Reading the interface between a minibinder and a bacterial ester cyclase

The target is a bacterial ester cyclase, or possibly one domain of it. The site lies mainly on a sheet of strands, where nonpolar and aromatic side chains sit among charged ones, with helices alongside.

Target sequence: MGGAVSDQDPKNVVRQLIDEVMNRGNLSVLEDLYSPRLAPAAHRWVEPFLASFTDVRMRIVELVAEGETVVGRFACSGTHTGTWLGHPATGRRFTDVAEVYFFRVVDGRIVRAWGLEDTADRVRQLGLHRT

Starting binder, 66 residues: MKEKIKKFIEEAIEIAGKNIVNIHMLGEKGSPLEVFVDWLGDLLPDEEDIKKYKKLFKEAEEKRKQ

A model of the two together, with the target as the first chain:
């Protein structure tokens, strides 16, 4: 007899963040993926990014889980259609900008997150030079 | 498993040394270095590895400040 797949798998929470929120723009899903106390901060993290970039394609390069911790390596692509870092939209597309994120997932919800994005690469690809 | 985690940590350190980096911290308190070290404690059992990666992250941040 087959058992039900646990929907609290920590990697699945991160996959839904990538697939539903980042790639499809379904922002209300954040309320399901983050603890209630963190959900407002998650909105403040995601919403400006999606206001600056459209056709966002975040690819999961690799996910690893250890206990309640998920570590992910991601490649992000998007089109520069809104103001970002003070720069008006250029219409240019960046591809495969590296991101590394660490998530702690408890009872099916993210309760801590830390990560870095290679912003220098994104700036370079979009032709945004420091003067 | 442990080698994959070390590879992710090393990539994070490489990104931390770029002249422009976005660091996102949710549910965290403290400096980026302090938060990173706390995460190392969750991810790595070996204190020598923790000391190694703490030093490397600190050096990456110092390089970026120049």
């Amino acid at each position: 007899m087959g058992g039900a797949v646990s929907d609290q798998d920590p990697k699945n929470v991160v996959r839904q963040l990538i697939d539903e929120v980042m790639n499809r723009g379904n922002l209300s899903v954040l309320e399901d993926l983050y603890s209630p106390r963190l959900a407002p901060a998650a909105h403040r993290w995601v919403e400006p990014f999606l206001a600056s970039f459209t056709d966002v394609r975040m690819r999961i390069v690799e996910l690893v889980a250890e206990g309640e911790t998920v570590v992910g390596r991601f490649a992000c692509s998007g089109t520069h259609t809104g103001t970002w870092l003070g720069h008006p939209a250029t219409g240019r597309r960046f591809t495969d900008v590296a991101e590394v994120y660490f998530f702690r997932v408890v009872d099916g919800r993210i309760v801590r997150a830390w990560g870095l994005e290679d912003t220098a690469d994104r700036v370079r690809q979009l032709g945004l030079h420091r003067t | 498993m442990k080698e994959k985690i070390k590879k992710f940590i090393e990539e994070a350190i490489e990104i931390a040394g770029k002249n422009i980096v976005n660091i996102h911290m949710l549910g965290e308190k403290g400096s980026p270095l302090e938060v990173f070290v706390d995460w190392l404690g969750d991810l790595l059992p070996d204190e020598e590895d923790i000391k190694k990666y703490k030093k490397l992250f600190k050096e990456a941040e110092e390089k970026r400040k120049q």

Nothing here is measured: structures and outcomes alike are computed predictions. The binder meets the target mostly through its first helix, a loop, a strand and its second helix. Each variant is made from and compared with the parent, the best design so far. Edited positions always belong to the binder.

In which direction does D to I at position 42 shift affinity? D42, on the second helix, forms a salt bridge with target R112.

Prediction: Neither; affinity is likely about the same, and the parent stays. The isoleucine only grazes target T69, R104 and R112, so this salt bridge appears dispensable.

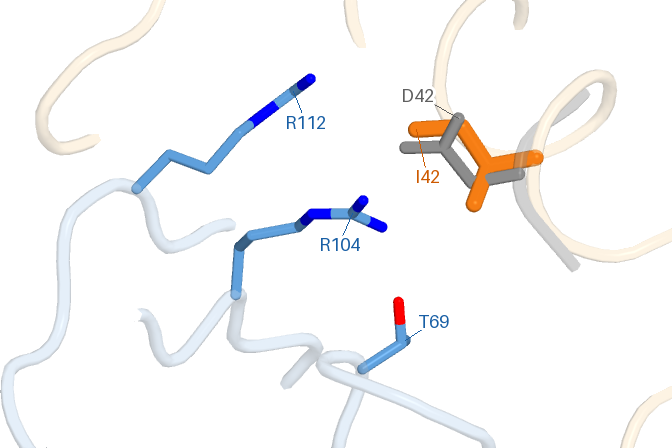
D to I at position 42 beside target T69, R104 and R112, with the old side chain gray, the new one orange and target residues blue. Only one of the repeated predictions is pictured each time, with dashes for its possible hydrogen bonds; some don't hold up in repeat predictions, and the text doesn't count them.

How would binding shift with F to N at position 8 and E to D at position 11? On the first helix, F8 rests against target E62, V64, V71 and R73, while E11 touches target V100 and pairs with R73.

Prediction: It would probably not shift, and neither edit is kept. N8 hydrogen bonds to target R73 and the V71 backbone, and D11 retains the salt bridge. The polar contacts may offset the lost packing.

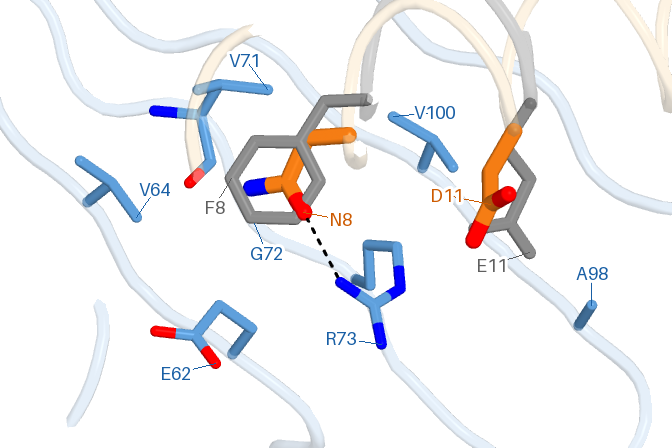
F to N at position 8 and E to D at position 11, with target E62, V64, V71, R73 and V100.

What does W to D at position 39 do to target engagement? W39, on the second helix, lies against target T69, F102, F103, R104, R112 and W114.

Prediction: Probably far weaker engagement, so the edit is dropped. No reliable bound arrangement emerges. A small, charged side chain presumably cannot replace a broad ring on this partly aromatic surface.

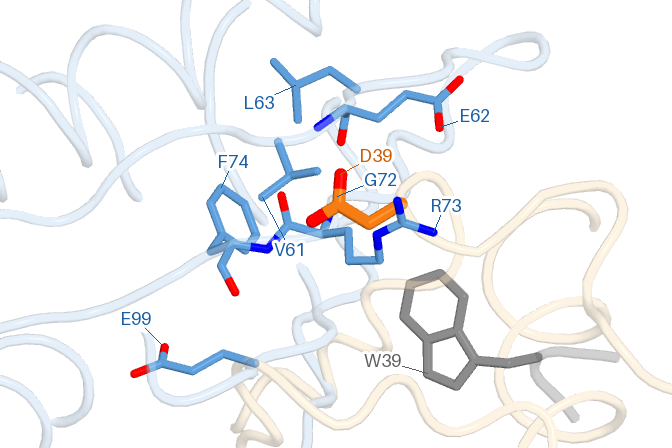
W to D at position 39, overlaid on the parent's pose, with target E62, R73, F74 and E99.

Does complementarity improve with K to R at position 4, N to V at 19, V to Y at 21 and L to Y at 26? K4 pairs with target E62 and touches V64, and loop residue N19 brushes target A120. On the strand, V21 touches target L116, while L26 meets target A41, A42 and W45 and bonds to the A113 backbone.

Prediction: No, modelled binding worsens greatly, and the parent stays. The binder cannot be placed with confidence. The tyrosines may crowd the strand, but no single edit can be blamed.

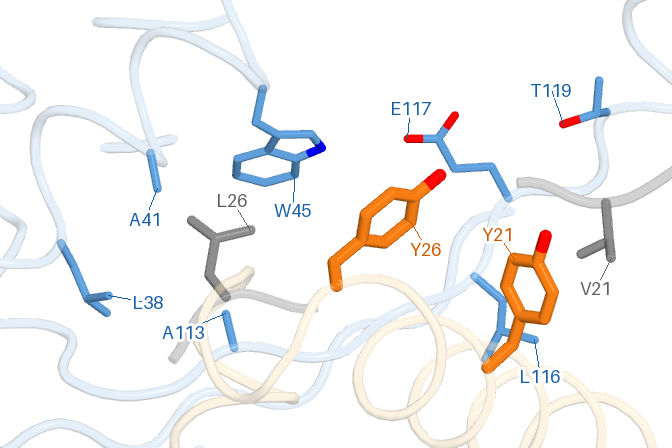
L to Y at position 26 and V to Y at position 21, overlaid on the parent's pose, with target A41, W45, A113 and L116.

Is the variant with M to R at position 25 and V to R at position 35 affinity-enhancing, affinity-reducing or neutral? Strand residue M25 and helix residue V35 both touch target W114.

Prediction: Likely affinity-reducing, and not kept. R35 still reaches target W114, but R25 has no stable contact, and binder I20 loses its backbone bond to target A120. Charged groups may suit the nonpolar cluster around that tryptophan poorly.

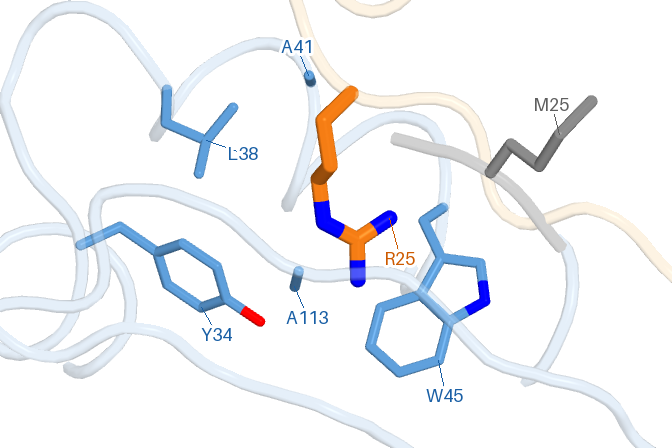
M to R at position 25, with the parent overlaid on the variant's pose, beside target Y34, L38, W45 and A113.

Which way does affinity move with N to S at position 22 and E to R at position 28? The N22 backbone hydrogen bonds to target E117 and T119, and loop residue E28 forms a salt bridge with target R112.

Prediction: Downward; affinity likely drops sharply, and the parent stays. S22 bonds to target T119 but loses the backbone pairing with E117, and R28 finds no lasting partner. A loosened strand or repulsion from target R112 could be responsible.

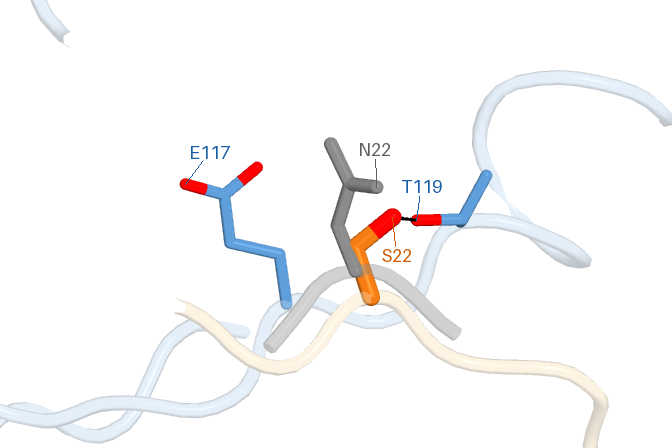
N to S at position 22, with target E117 and T119.

How would binding respond to N to P at position 19 and N to T at position 22? N19 only skims target A120, while N22 makes backbone bonds to target E117 and T119.

Prediction: It would probably strengthen, and this variant becomes the parent. T22 keeps the backbone bonds and adds a side-chain hydrogen bond to target T119, with which binder I20 also gains a backbone bond. P19 hardly touches the target. Proline may stiffen the loop while branched threonine favors the strand, though their contributions are not separated.

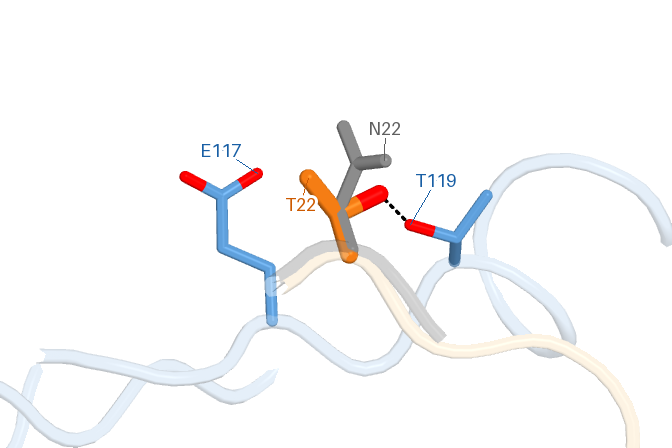
N to T at position 22, with target E117 and T119.

What follows for engagement from I to V at position 5 and L to P at position 43? I5 lightly contacts target V64, E66 and V71, and L43 sits against target T69 and F102.

Prediction: Probably much weaker engagement, so both edits are dropped. The complex is too uncertain to read contacts from. Proline lacks the backbone hydrogen a helix uses and may distort the second helix, although it is not tested alone.

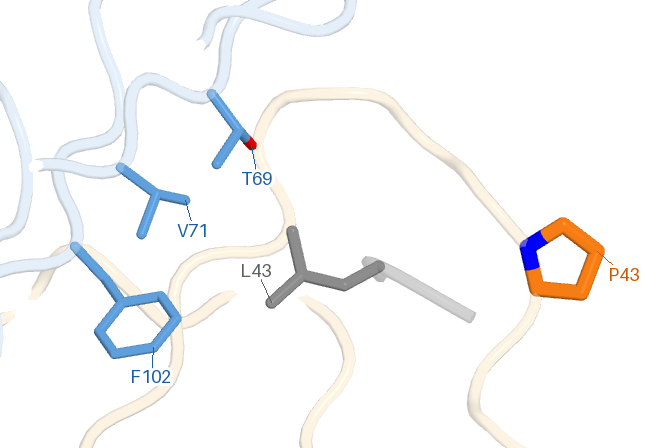
L to P at position 43, overlaid on the parent's pose, with target T69, V71 and F102.

Is the fit improved by E to Y at position 11, P to F at 19, T to H at 22 and G to Y at 27? E11 pairs with target R73, and T22 bonds to target E117 and T119. In the loops, P19 brushes target A120, and G27 brushes target R37, L38, V111 and R112.

Prediction: No, binding is expected to be far worse, and the parent stays. No dependable pose is found. Every edit adds bulk, so crowding is plausible, but its source is unclear.

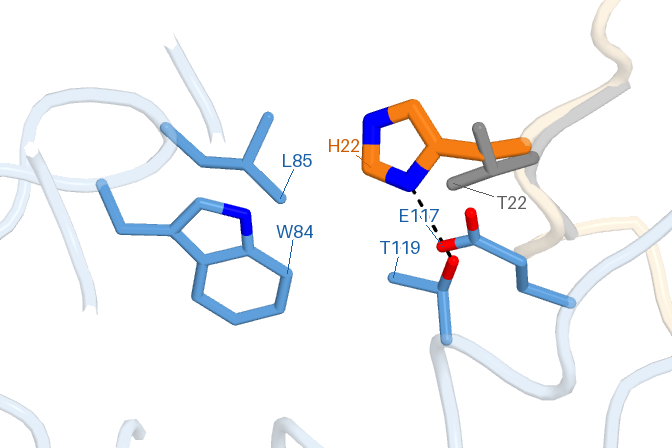
T to H at position 22, with target W84, L85, E117 and T119.

How would you classify the effect on affinity of F to R at position 8, I to F at 15, T to H at 22 and L to S at 43? F8 covers the patch around target V64 and V71, and I15 touches target A98, E99 and L116 through D118. T22 bonds to target E117 and T119, and L43 meets target T69 and F102.

Prediction: Likely strongly affinity-reducing, and not kept. The binder's placement becomes uncertain. Several nonpolar contacts may be disturbed together with the strand.

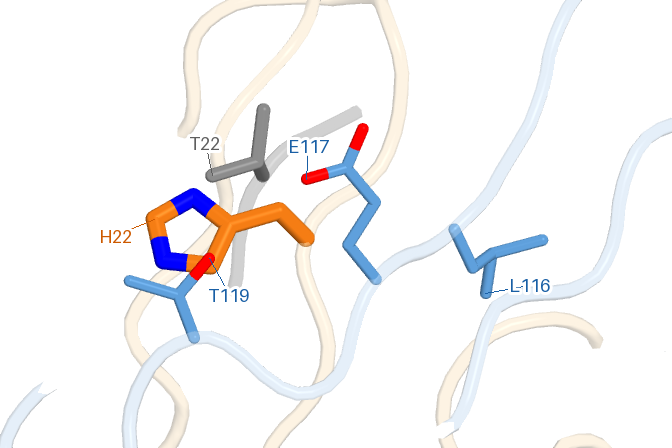
T to H at position 22, with target L116, E117 and T119.

In which direction does affinity go with I to H at position 15, A to W at 16, I to L at 23 and M to I at 25? I15 and I23 both lean on target L116, which A16 just reaches, and M25 touches target W114.

Prediction: Downward; affinity likely falls steeply, and the parent stays. With no trustworthy pose, one can only suggest that larger or more polar side chains upset the packing around target L116.

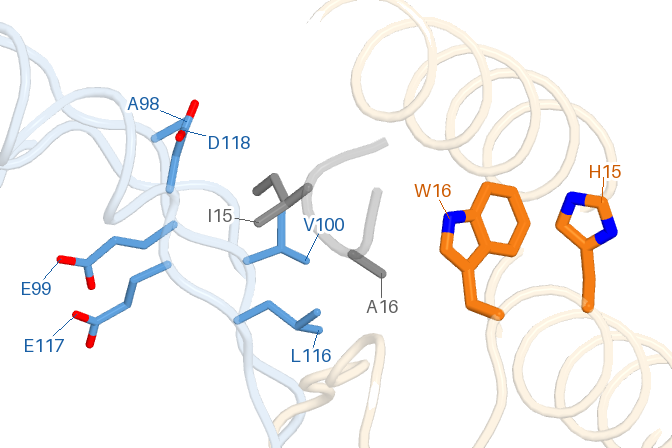
I to H at position 15 and A to W at position 16, overlaid on the parent's pose, with target A98, V100, L116 and D118.

How would binding change with I to H at position 20, I to A at 23, H to M at 24 and F to I at 36? I20 makes backbone bonds to target T119 and A120, I23 touches target L116, and F36 touches target W114. H24 hydrogen bonds to target W45, E117 and the G115 backbone.

Prediction: It would likely weaken, so the edits are dropped. H20 and I36 preserve the earlier contacts, but A23 scarcely reaches the target. M24 keeps its backbone bond and lies against target W45, Y101 and A113 without side-chain hydrogen bonds. The cost may therefore lie in the strand.

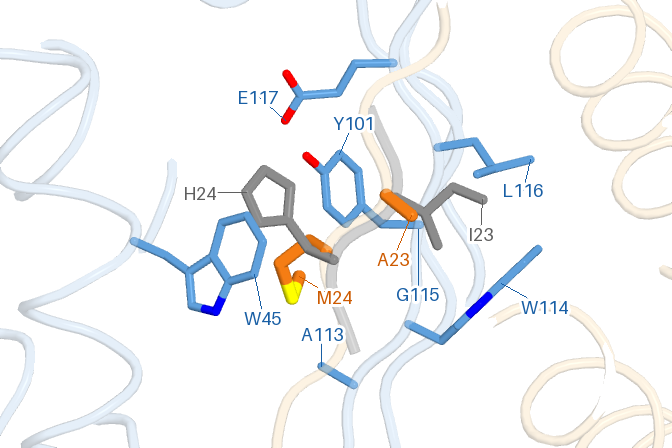
H to M at position 24 and I to A at position 23, with target W45, Y101, G115, L116 and E117.

What is the consequence of A to K at position 16 for engagement? A16, on the first helix, makes only glancing contact with target L116.

Prediction: Probably far weaker engagement, and the parent stays. No convincing complex forms. Alanine may occupy a tight space that cannot hold a long, charged side chain, so a light contact need not mean spare room.

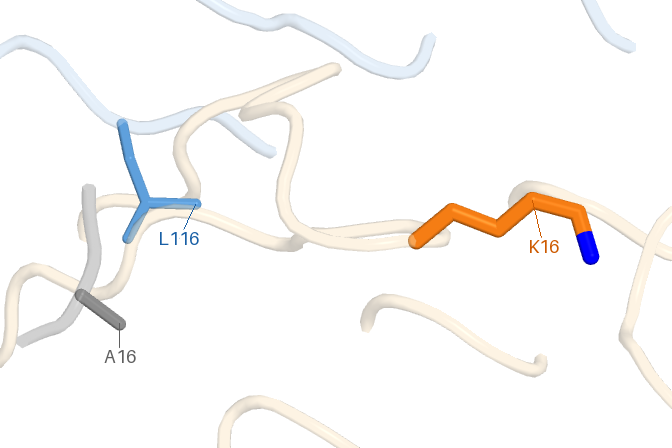
A to K at position 16, overlaid on the parent's pose, with target L116.

Do I to M at position 9 and F to Y at position 36 improve complementarity? I9 touches target F102, and F36 rests on target W114.

Prediction: No, computed binding is much worse, and neither edit is kept. The pose is unreliable, and the contacts do not explain so large an effect from such mild edits. The binder's own core may be disturbed.

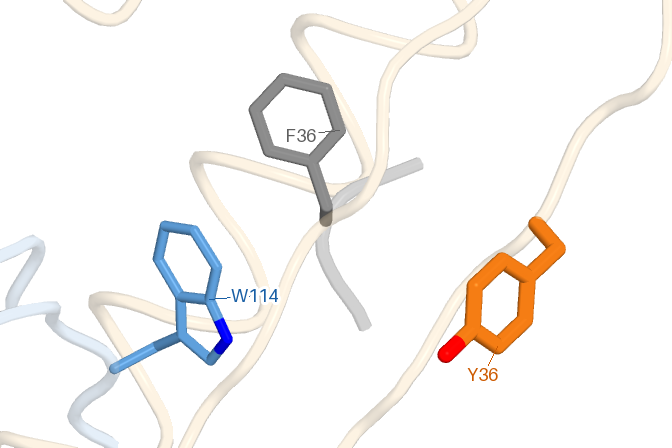
F to Y at position 36, overlaid on the parent's pose, with target W114.

Does G to N at position 27 enhance affinity, reduce it or leave it alone? G27, just after the strand, skims target R37, L38, V111 and R112.

Prediction: It likely reduces affinity greatly, and the parent stays. The binder has no well-defined placement. Glycine may permit a backbone turn or a close approach that a side chain obstructs.

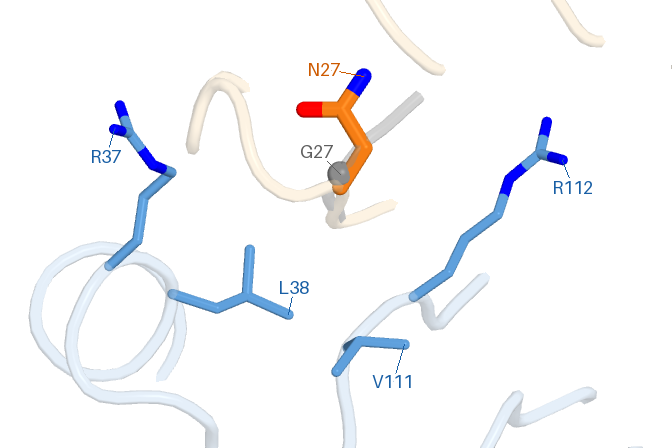
G to N at position 27, with target R37, L38, V111 and R112.

Which way does F to L at position 8 shift affinity? In this parent, F8 contacts target E62, V64, V71, G72 and R73.

Prediction: Upward; affinity likely rises, and this variant becomes the parent. L8 keeps those contacts except G72. Binder I5, I15 and L43 gain packing against target V64, V100 and V71 respectively, although some contacts go, including the hydrogen bond from binder H24 to target E117. The smaller, still nonpolar leucine may let the helices settle better.

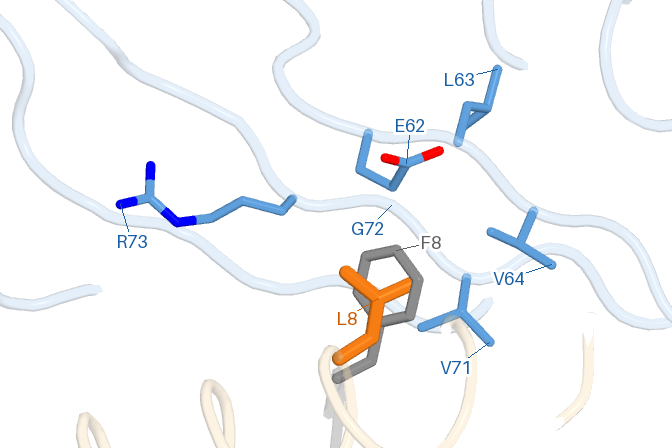
F to L at position 8, with target E62, V64, V71, G72 and R73.

How would binding shift with M to N at position 1 and I to P at position 20? M1 touches target V64, and I20 lies against target T119 and A120, bonding to both backbones.

Prediction: It would probably stay about the same, and the parent is retained. N1 only grazes target V64, and P20 keeps the packing and the bond to target A120 but loses the bond to T119. Neither original side chain seems essential.

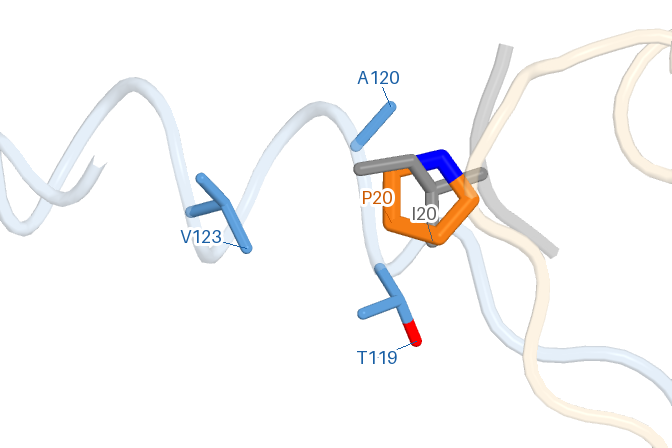
I to P at position 20, with target T119, A120 and V123.

What happens to engagement with M to N at position 1, I to E at 20, E to Q at 28 and S to T at 31? M1 touches target V64, I20 bonds to target T119 and A120, E28 pairs with target R112, and loop residue S31 has no regular target contact.

Prediction: Probably stronger engagement, and all these edits are carried forward. N1 and E20 preserve the earlier contacts, Q28 gives up the salt bridge, and T31 stays off the target. Binder I23 gains contact with target W114. These changes do not clearly explain the gain, and no one edit earns the credit.

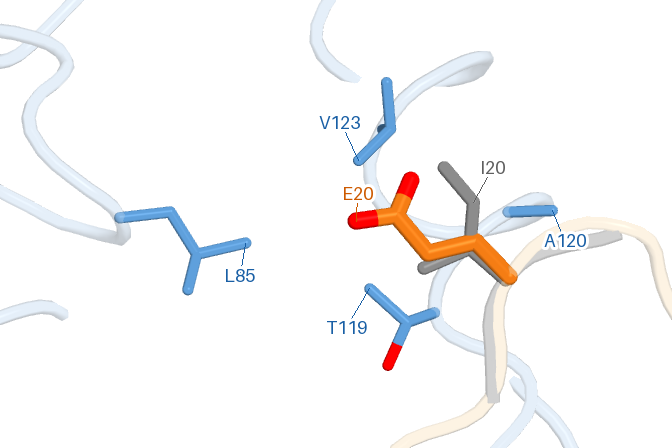
I to E at position 20, with target L85, T119, A120 and V123.

Does the interface fit better with E to Q at position 20 and I to L at position 23? E20 makes backbone bonds to target T119 and A120, and I23 touches target W114 and L116.

Prediction: No, predicted binding is essentially unchanged, and the parent stays. Q20 keeps the backbone bonds, and L23 holds target L116 while losing W114. Position 20 appears to work mainly through its backbone.

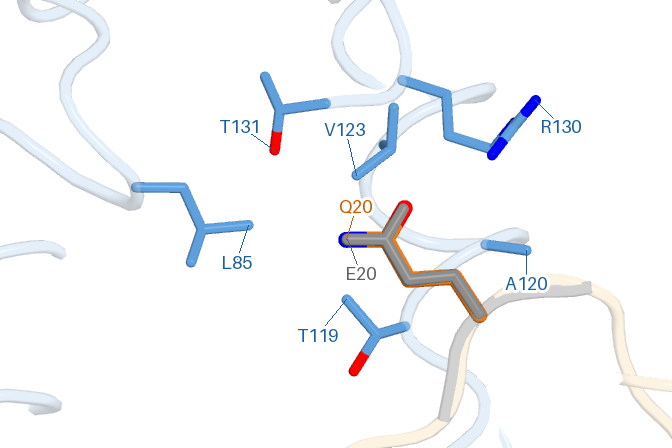
E to Q at position 20, with target L85, T119, A120 and V123.

The best design overall carries N1, L8, P19, E20, T22, Q28 and T31. It is predicted to bind far better than the start, with a confidently modelled interface.

Final binder: NKEKIKKLIEEAIEIAGKPEVTIHMLGQKGTPLEVFVDWLGDLLPDEEDIKKYKKLFKEAEEKRKQ

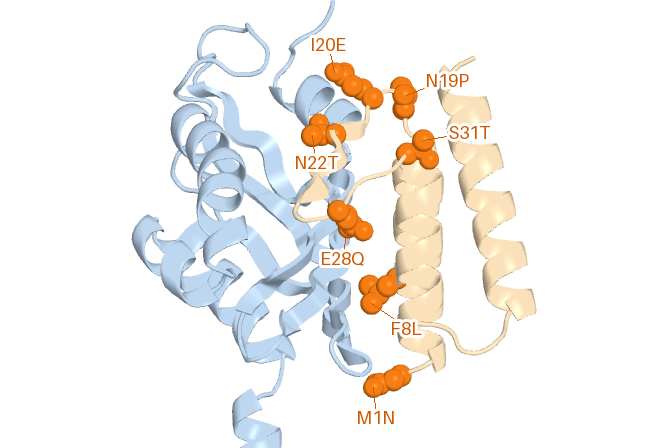
The whole final complex, with the target pale blue, the binder pale orange and side chains that differ from the start as orange spheres.

The predictions favor a binder whose loop and strand, at positions 20 to 26, make backbone hydrogen bonds along target A113 to A120. Proline at 19 and threonine at 22 are favored as a pair, with the threonine hydroxyl reaching target T119. The best design keeps nonpolar side chains at 21, 23, 25 and 26, and histidine at 24 against target W45 and Y101.

On the helices, the predictions favor tryptophan at 39 against target F102 and W114, and leucine over phenylalanine at 8 against target V64 and V71. Binder I15, V35, F36 and L43 supply further nonpolar packing, though they are edited only in combinations. Around them, binder K4, E11, K18 and D38 pair with target E62, R73, D118 and R112 respectively. Positions 1, 20 and 42 appear tolerant, and position 28 needs no salt bridge.

The clearest things to avoid are aspartate at 39, lysine at 16 and asparagine at 27, each predicted to be very costly alone, which suggests keeping 39 large and aromatic and both 16 and 27 small. With less certainty, the predictions also disfavor proline in the second helix, arginine near target R112 and W114, added bulk along the strand, and methionine at 9 combined with tyrosine at 36.